# Nanobody design review: a bacterial acyl carrier protein homolog

The target was a bacterial acyl carrier protein homolog.

Target sequence: MRELTSEIKKEIRDIVYDFFSEECEVDINELNDNTSVVDDLDGDSLMLIELVDILKKKYSLNIQLQSIGKYLLKNPAETLEKVVQTTYLLYEYENDITNVGEK

Starting nanobody sequence: EVQLVESGGGVVQPGGSLRLSCAASGFTLGDSFIYWYRQAAGIERELIASIFYLDALIYVDSVKGRFTISRDNSENTMYLQMNSLRAEDTGLYYCAALVLLDDEVDDYWGQGTLVTVSS

This is the structural model for those sequences.
């Protein structure tokens, strides 16, 4: 489990916003935490996987698709806030994200 | 009870095609994330294809353009269409699903179906 510092949170949040701004060709100033990935950005389903791959490379994370899937099936990431929170958890817990927030 | 049952494996020549089926019971495939894995002798089981979050189609590079994962919700069955088969595609093929039941997510596996690509 990795320490999720304020500096890391800012880095990850910036990566998420930059990613969606570039991929969806939307001015970053028009994005906010309530922006819907599908409805507002016409985002496609592969973007989240590409975003995770960027994070895996930057932070040398060990994350398997099945672990992400177990979390997402219960915790859909429909908005940029939820995407950011999911990526925080992926950084902090990696494959142990499957154990987060539920018993 | 949750079950996944594969079928369609067999012996095929290089360049040939095969269609694998995986019938699901005890849950709705359309509400699940679904996968095909394969295992060659002496190697770890590897993911090869998935219908994932928001219906993302995921393929490993070695099968891209040759294999197609699909789902028929009316028959509660998933498929793997395998074209342009090569000797290195030989292995035991498993279907799998991540299923949410009673507020709990678990993965379920079939028993596997053997694919042999040989002249």

Binding was never measured; every structure and outcome here is a computed prediction.

## 1. Y35G

Within the binder, Y35G decreased predicted affinity relative to the starting design, which remained the reference. Y35, in CDR1, had rested against target L65. With glycine the binder could not be placed reliably, suggesting that the missing ring had helped seat it.

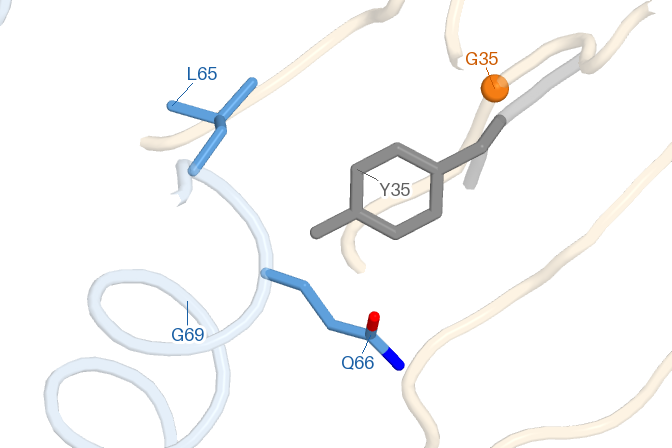
Y35G, with the old side chain in gray, the new residue in orange and target L65, Q66 and G69 in blue. Here and below, any dashes link polar atoms that lie close in one sampled model; a bond that most other predictions lack is treated as absent in the text.

## 2. S50L and L98F

S50L with L98F yielded a binder predicted to grip the target less firmly than the reference. S50 in CDR2 had only grazed target L65, while L98 in CDR3 had lain against target Q66, G69 and K70. No dependable pose emerged; either larger side chain may have crowded the interface.

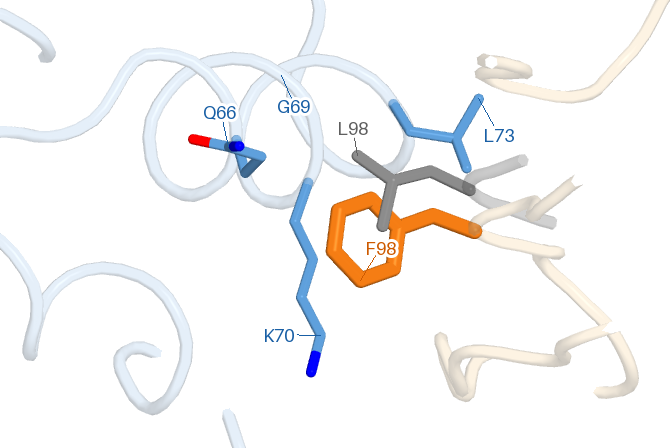
L98F beside target Q66, G69, K70 and L73.

## 3. F52H and L98S

Together, F52H and L98S seemed to hurt predicted binding badly. F52 in CDR2 had covered target I49, L65, I68, G69 and L72, a largely nonpolar patch. Histidine plausibly suited it less well, but serine also shortened the binder's side chain at 98, and the pose was too uncertain to separate their effects.

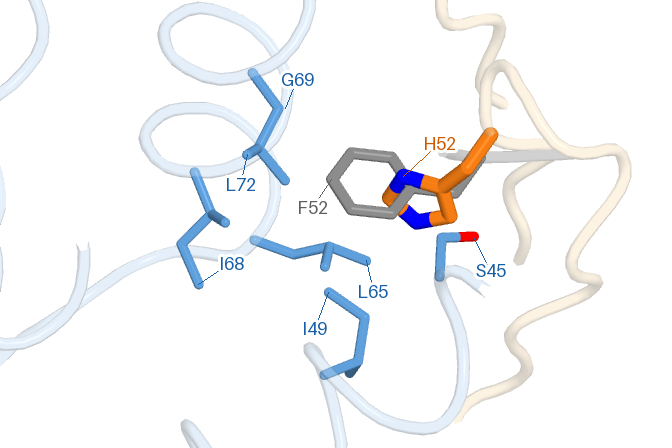
F52H among target S45, I49, L65, I68, G69 and L72.

## 4. L100E and V105D

For L100E with V105D, the prediction was weaker binding than the reference. In CDR3, L100 had touched target L73, and V105 had met target K70, L73 and K74. The design had no convincing pose. Although acids can pair with lysines, losing nonpolar cover over target L73 may have mattered more.

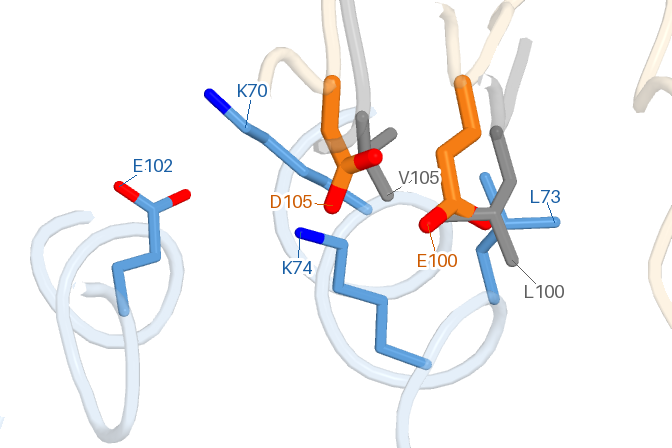
V105D and L100E with target K70, L73, K74 and E102.

## 5. D31E

With D31E in place, the binder roughly matched the reference in predicted binding. Both acids at this CDR1 position barely reached target L73, so the extra length apparently added nothing. D31 was retained.

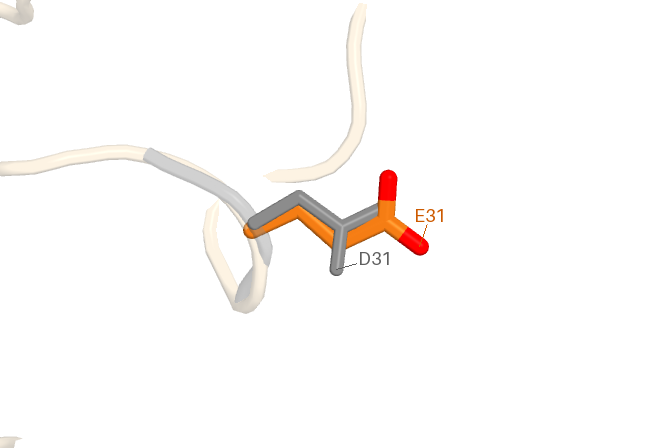
D31E, with no target residue near enough to draw.

## 6. L98D

With L98D, the modelled association with the target improved greatly. Leucine had made nonpolar contact with target Q66, G69 and K70; aspartate formed a hydrogen bond to Q66 and stayed against K70. A short acid probably suited the neighboring amide and positive charge better. This design became the reference.

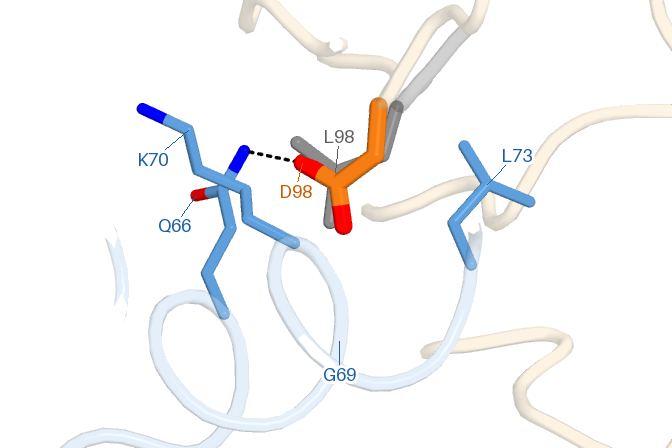
L98D beside target Q66, G69, K70 and L73.

## 7. L54D

The L54D substitution decreased the binder's predicted affinity. L54 in CDR2 had leaned on target S45, and aspartate hydrogen-bonded to both its side chain and backbone. Binder Y53 and D98 also gained contacts, but F52 lost target I68, G69 and L72. In this setting, the new bonds may not have repaid the lost packing.

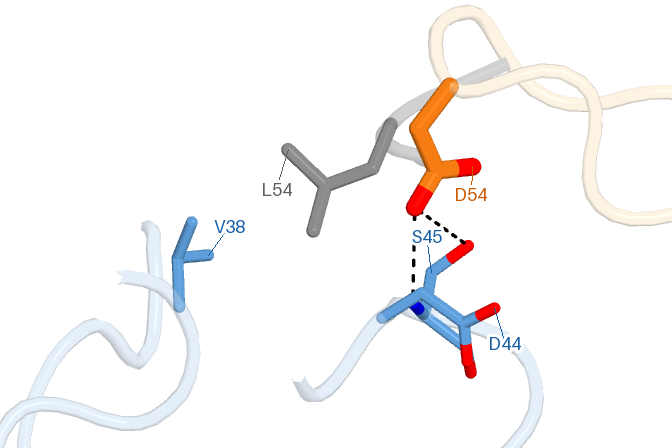
L54D near target V38, D44 and S45.

## 8. Y35F and L54V

Y35F with L54V gave a binder expected to hold the target far less firmly than the reference. Binder F35 kept tyrosine's contacts with target L65 and Q66, while V54 scarcely reached target S45. The missing hydroxyl or the shorter side chain could have contributed, but these modest contact changes did not explain so large a drop.

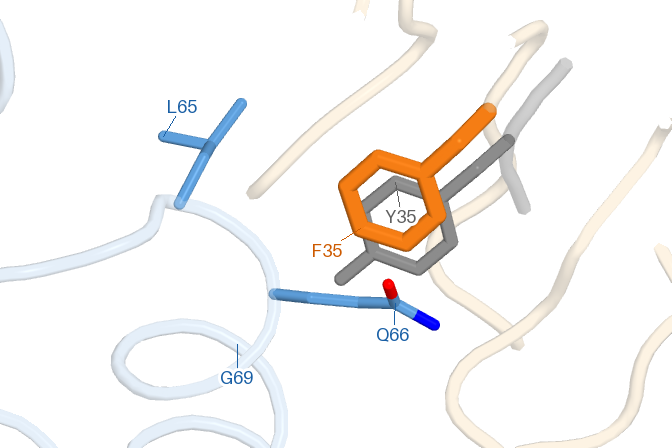
Y35F beside target L65, Q66 and G69.

## 9. A96H and D98W

The CDR3 pair A96H and D98W appeared to hurt modelled binding severely. Binder A96 had brushed target Q66, whereas histidine found no steady partner. Binder W98 stayed against target K70 and bonded to the backbone of Q66, but framework Y37 lost both its hydrogen bond and its packing with Q66. Added bulk, lost charge or both may have disturbed this polar cluster.

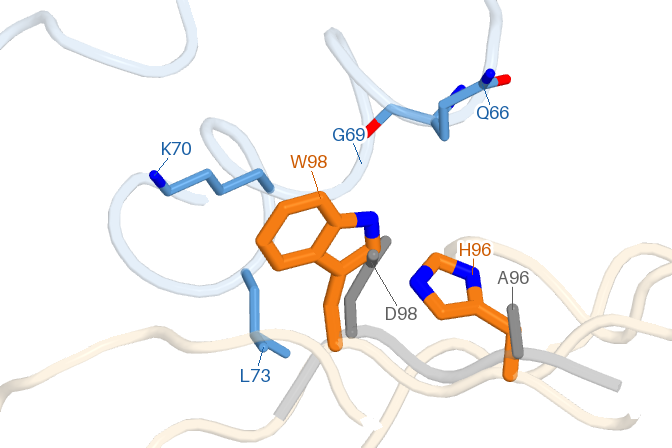
D98W and A96H with target Q66, G69, K70 and L73.

## 10. L54F and D98L

For L54F with D98L, binding was predicted to be much weaker than the reference, with no reliable pose. The design put a bulky ring at the position facing target S45 and removed the aspartate that had bonded to target Q66. Given design 6, the return to leucine probably contributed, although L54F was not tested alone.

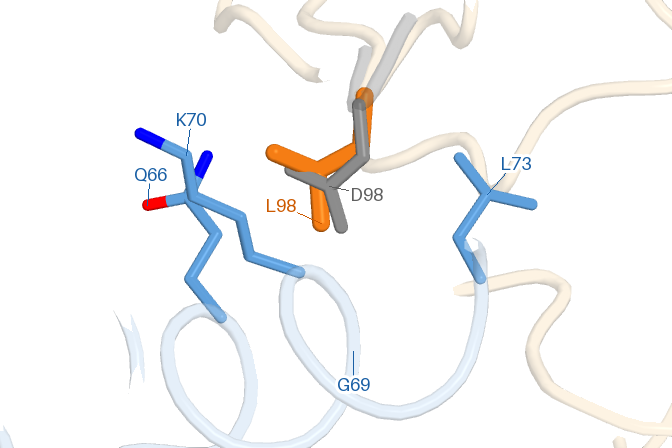
D98L beside target Q66, G69, K70 and L73.

## 11. D31W

With D31W in place, the binder was predicted to underperform the reference. Tryptophan, like aspartate, only skimmed target L73, so the contacts offered no explanation.

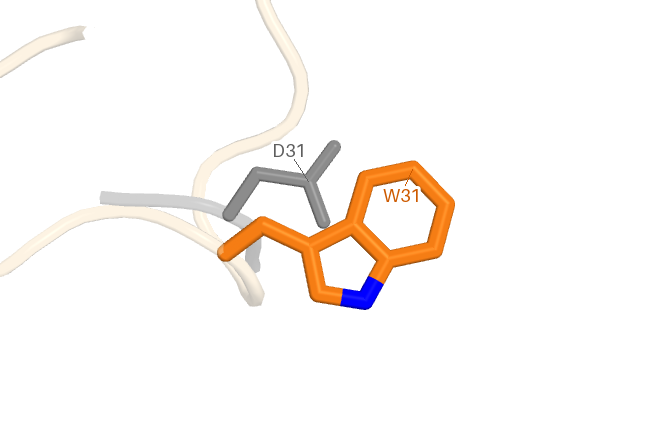
D31W, with no target residue close enough to show.

## 12. L54V and A56V

With L54V and A56V, the computed association deteriorated. In CDR2, V54 lost steady contact with target S45, while V56 met target L46 as alanine had. Binder F52 lost target I68 and L72, and binder Y53 also lost L72. The branched side chains may have shifted the loop.

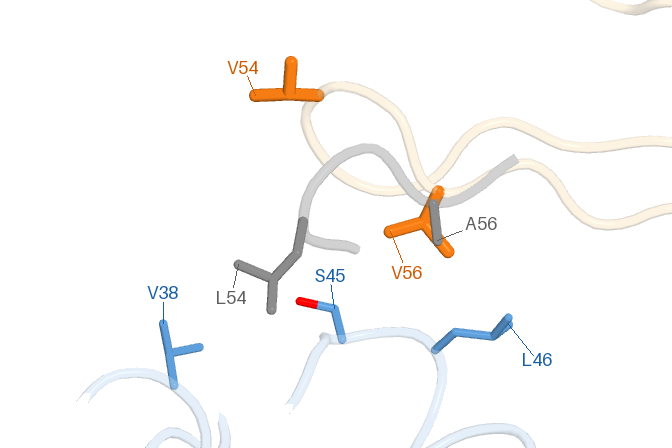
A56V and L54V near target V38, S45 and L46.

## 13. F33W and V105I

Together, F33W and V105I sharply decreased predicted affinity. F33 in CDR1 had contacted target G69, L72 and L73; tryptophan added a hydrogen bond to the G69 backbone but lost L72. Binder I105 kept valine's partners, while binder L100 moved from target L73 to K74. Extra bulk around L73 may have been the problem, though neither substitution was isolated.

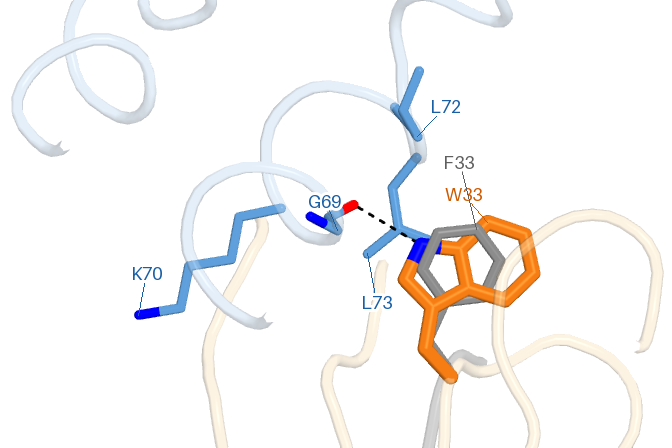
F33W beside target G69, K70, L72 and L73.

## 14. L54N

L54N yielded a binder predicted to grip about as firmly as the reference, and was not carried forward. Asparagine traded leucine's packing against target S45 for glancing contact with target V38 and S45, suggesting that leucine itself was dispensable.

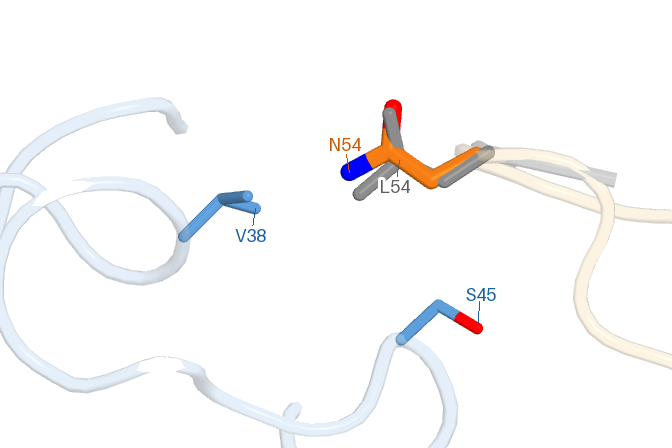
L54N near target V38 and S45.

## 15. F33L and F52L

F33L with F52L seemed to hurt predicted binding greatly. Binder L33 kept target G69 and L73 but lost L72, and binder L52 retained only target L65 from the broad patch under the former ring. Framework contacts thinned, and binder D103 lost its salt bridge to target K74. Reduced coverage at 52 was a plausible cause, but F33L may have shared responsibility.

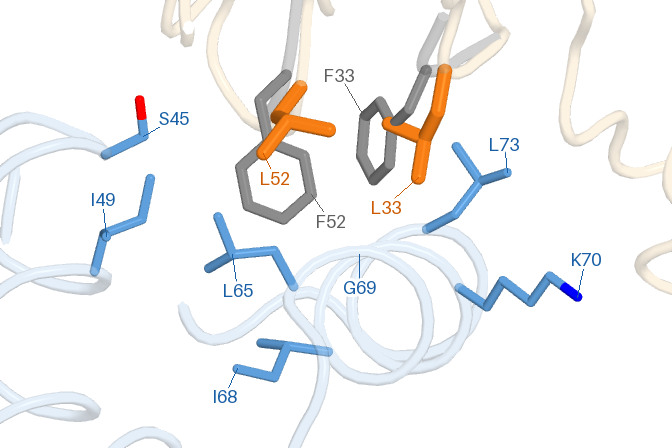
F52L and F33L with target residues including I49, L65, I68, G69 and L73.

## 16. F33N and L54D

For F33N with L54D, the prediction was stronger binding than the reference. Binder N33 gave up the ring's contacts with target L72 and L73, but stayed against G69 and hydrogen-bonded to its backbone. Binder D54 packed against target S45 and bonded to its side chain and backbone. Binder Y53 gained target L73 and lost P76, while binder F52 lost target I68 and L72 but kept G69.

Because L54D alone had fared worse, N33 appeared to make the difference in its presence, perhaps by letting both polar side chains settle against the target. F33N was never tested alone. This design became the reference.

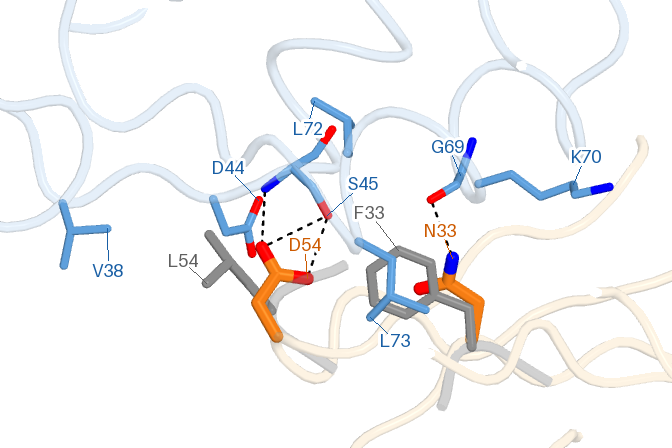
F33N and L54D with target residues including S45, G69, L72 and L73.

## 17. Y53V and A96K

With Y53V and A96K in place, the binder fell far short of the reference in predicted binding. Y53 in CDR2 had covered target L72 and L73; valine reached only L73. Binder K96 barely met target Q66, like alanine before it, yet binder Y37 lost its hold on Q66 and binder N33 its packing against target G69. Either the lost ring or the long, charged lysine could have unsettled the interface.

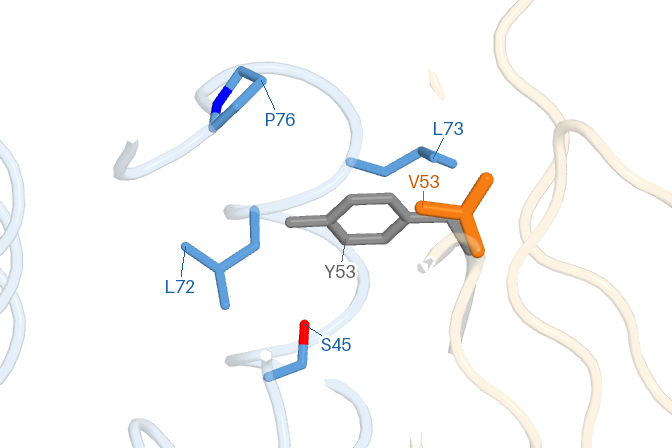
Y53V near target S45, L72, L73 and P76.

## The final design and what the predictions favored

Design 16 was the best overall. It carried F33N, L54D and L98D, and was predicted to bind far better than the starting nanobody.

Final sequence: EVQLVESGGGVVQPGGSLRLSCAASGFTLGDSNIYWYRQAAGIERELIASIFYDDALIYVDSVKGRFTISRDNSENTMYLQMNSLRAEDTGLYYCAADVLLDDEVDDYWGQGTLVTVSS

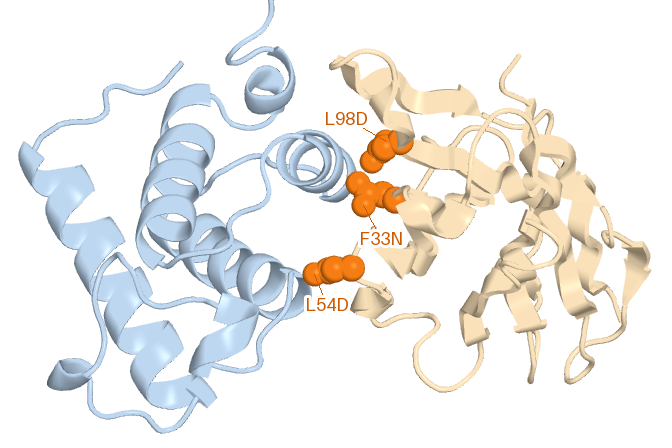
The final complex, with the target in pale blue, the binder in pale orange and the side chains changed from the start as orange spheres.

The predictions favored short polar side chains at selected sites around a nonpolar core. The clearest case was binder D98, which joined Y37 in bonding to target Q66 and lay against target K70, the salt-bridge partner of binder D107. Binder N33 at the target G69 backbone and D54 at target S45 were favored as a pair.

The modelled core favored keeping binder Y35 near target Q66, F52 over target I49, L65 and G69, and Y53 over target L72 and L73, with nonpolar binder L100 and V105 also covering L73. Much of that evidence came from paired substitutions, so individual requirements remained uncertain.

Designs fared worse in the predictions when they shrank those three aromatics, put acids at both binder positions 100 and 105, placed valine at 54, or introduced large side chains at 31, 33, 96 or 98. A new hydrogen bond was not enough by itself: several designs gained one, lost neighboring contacts and were predicted to bind less well.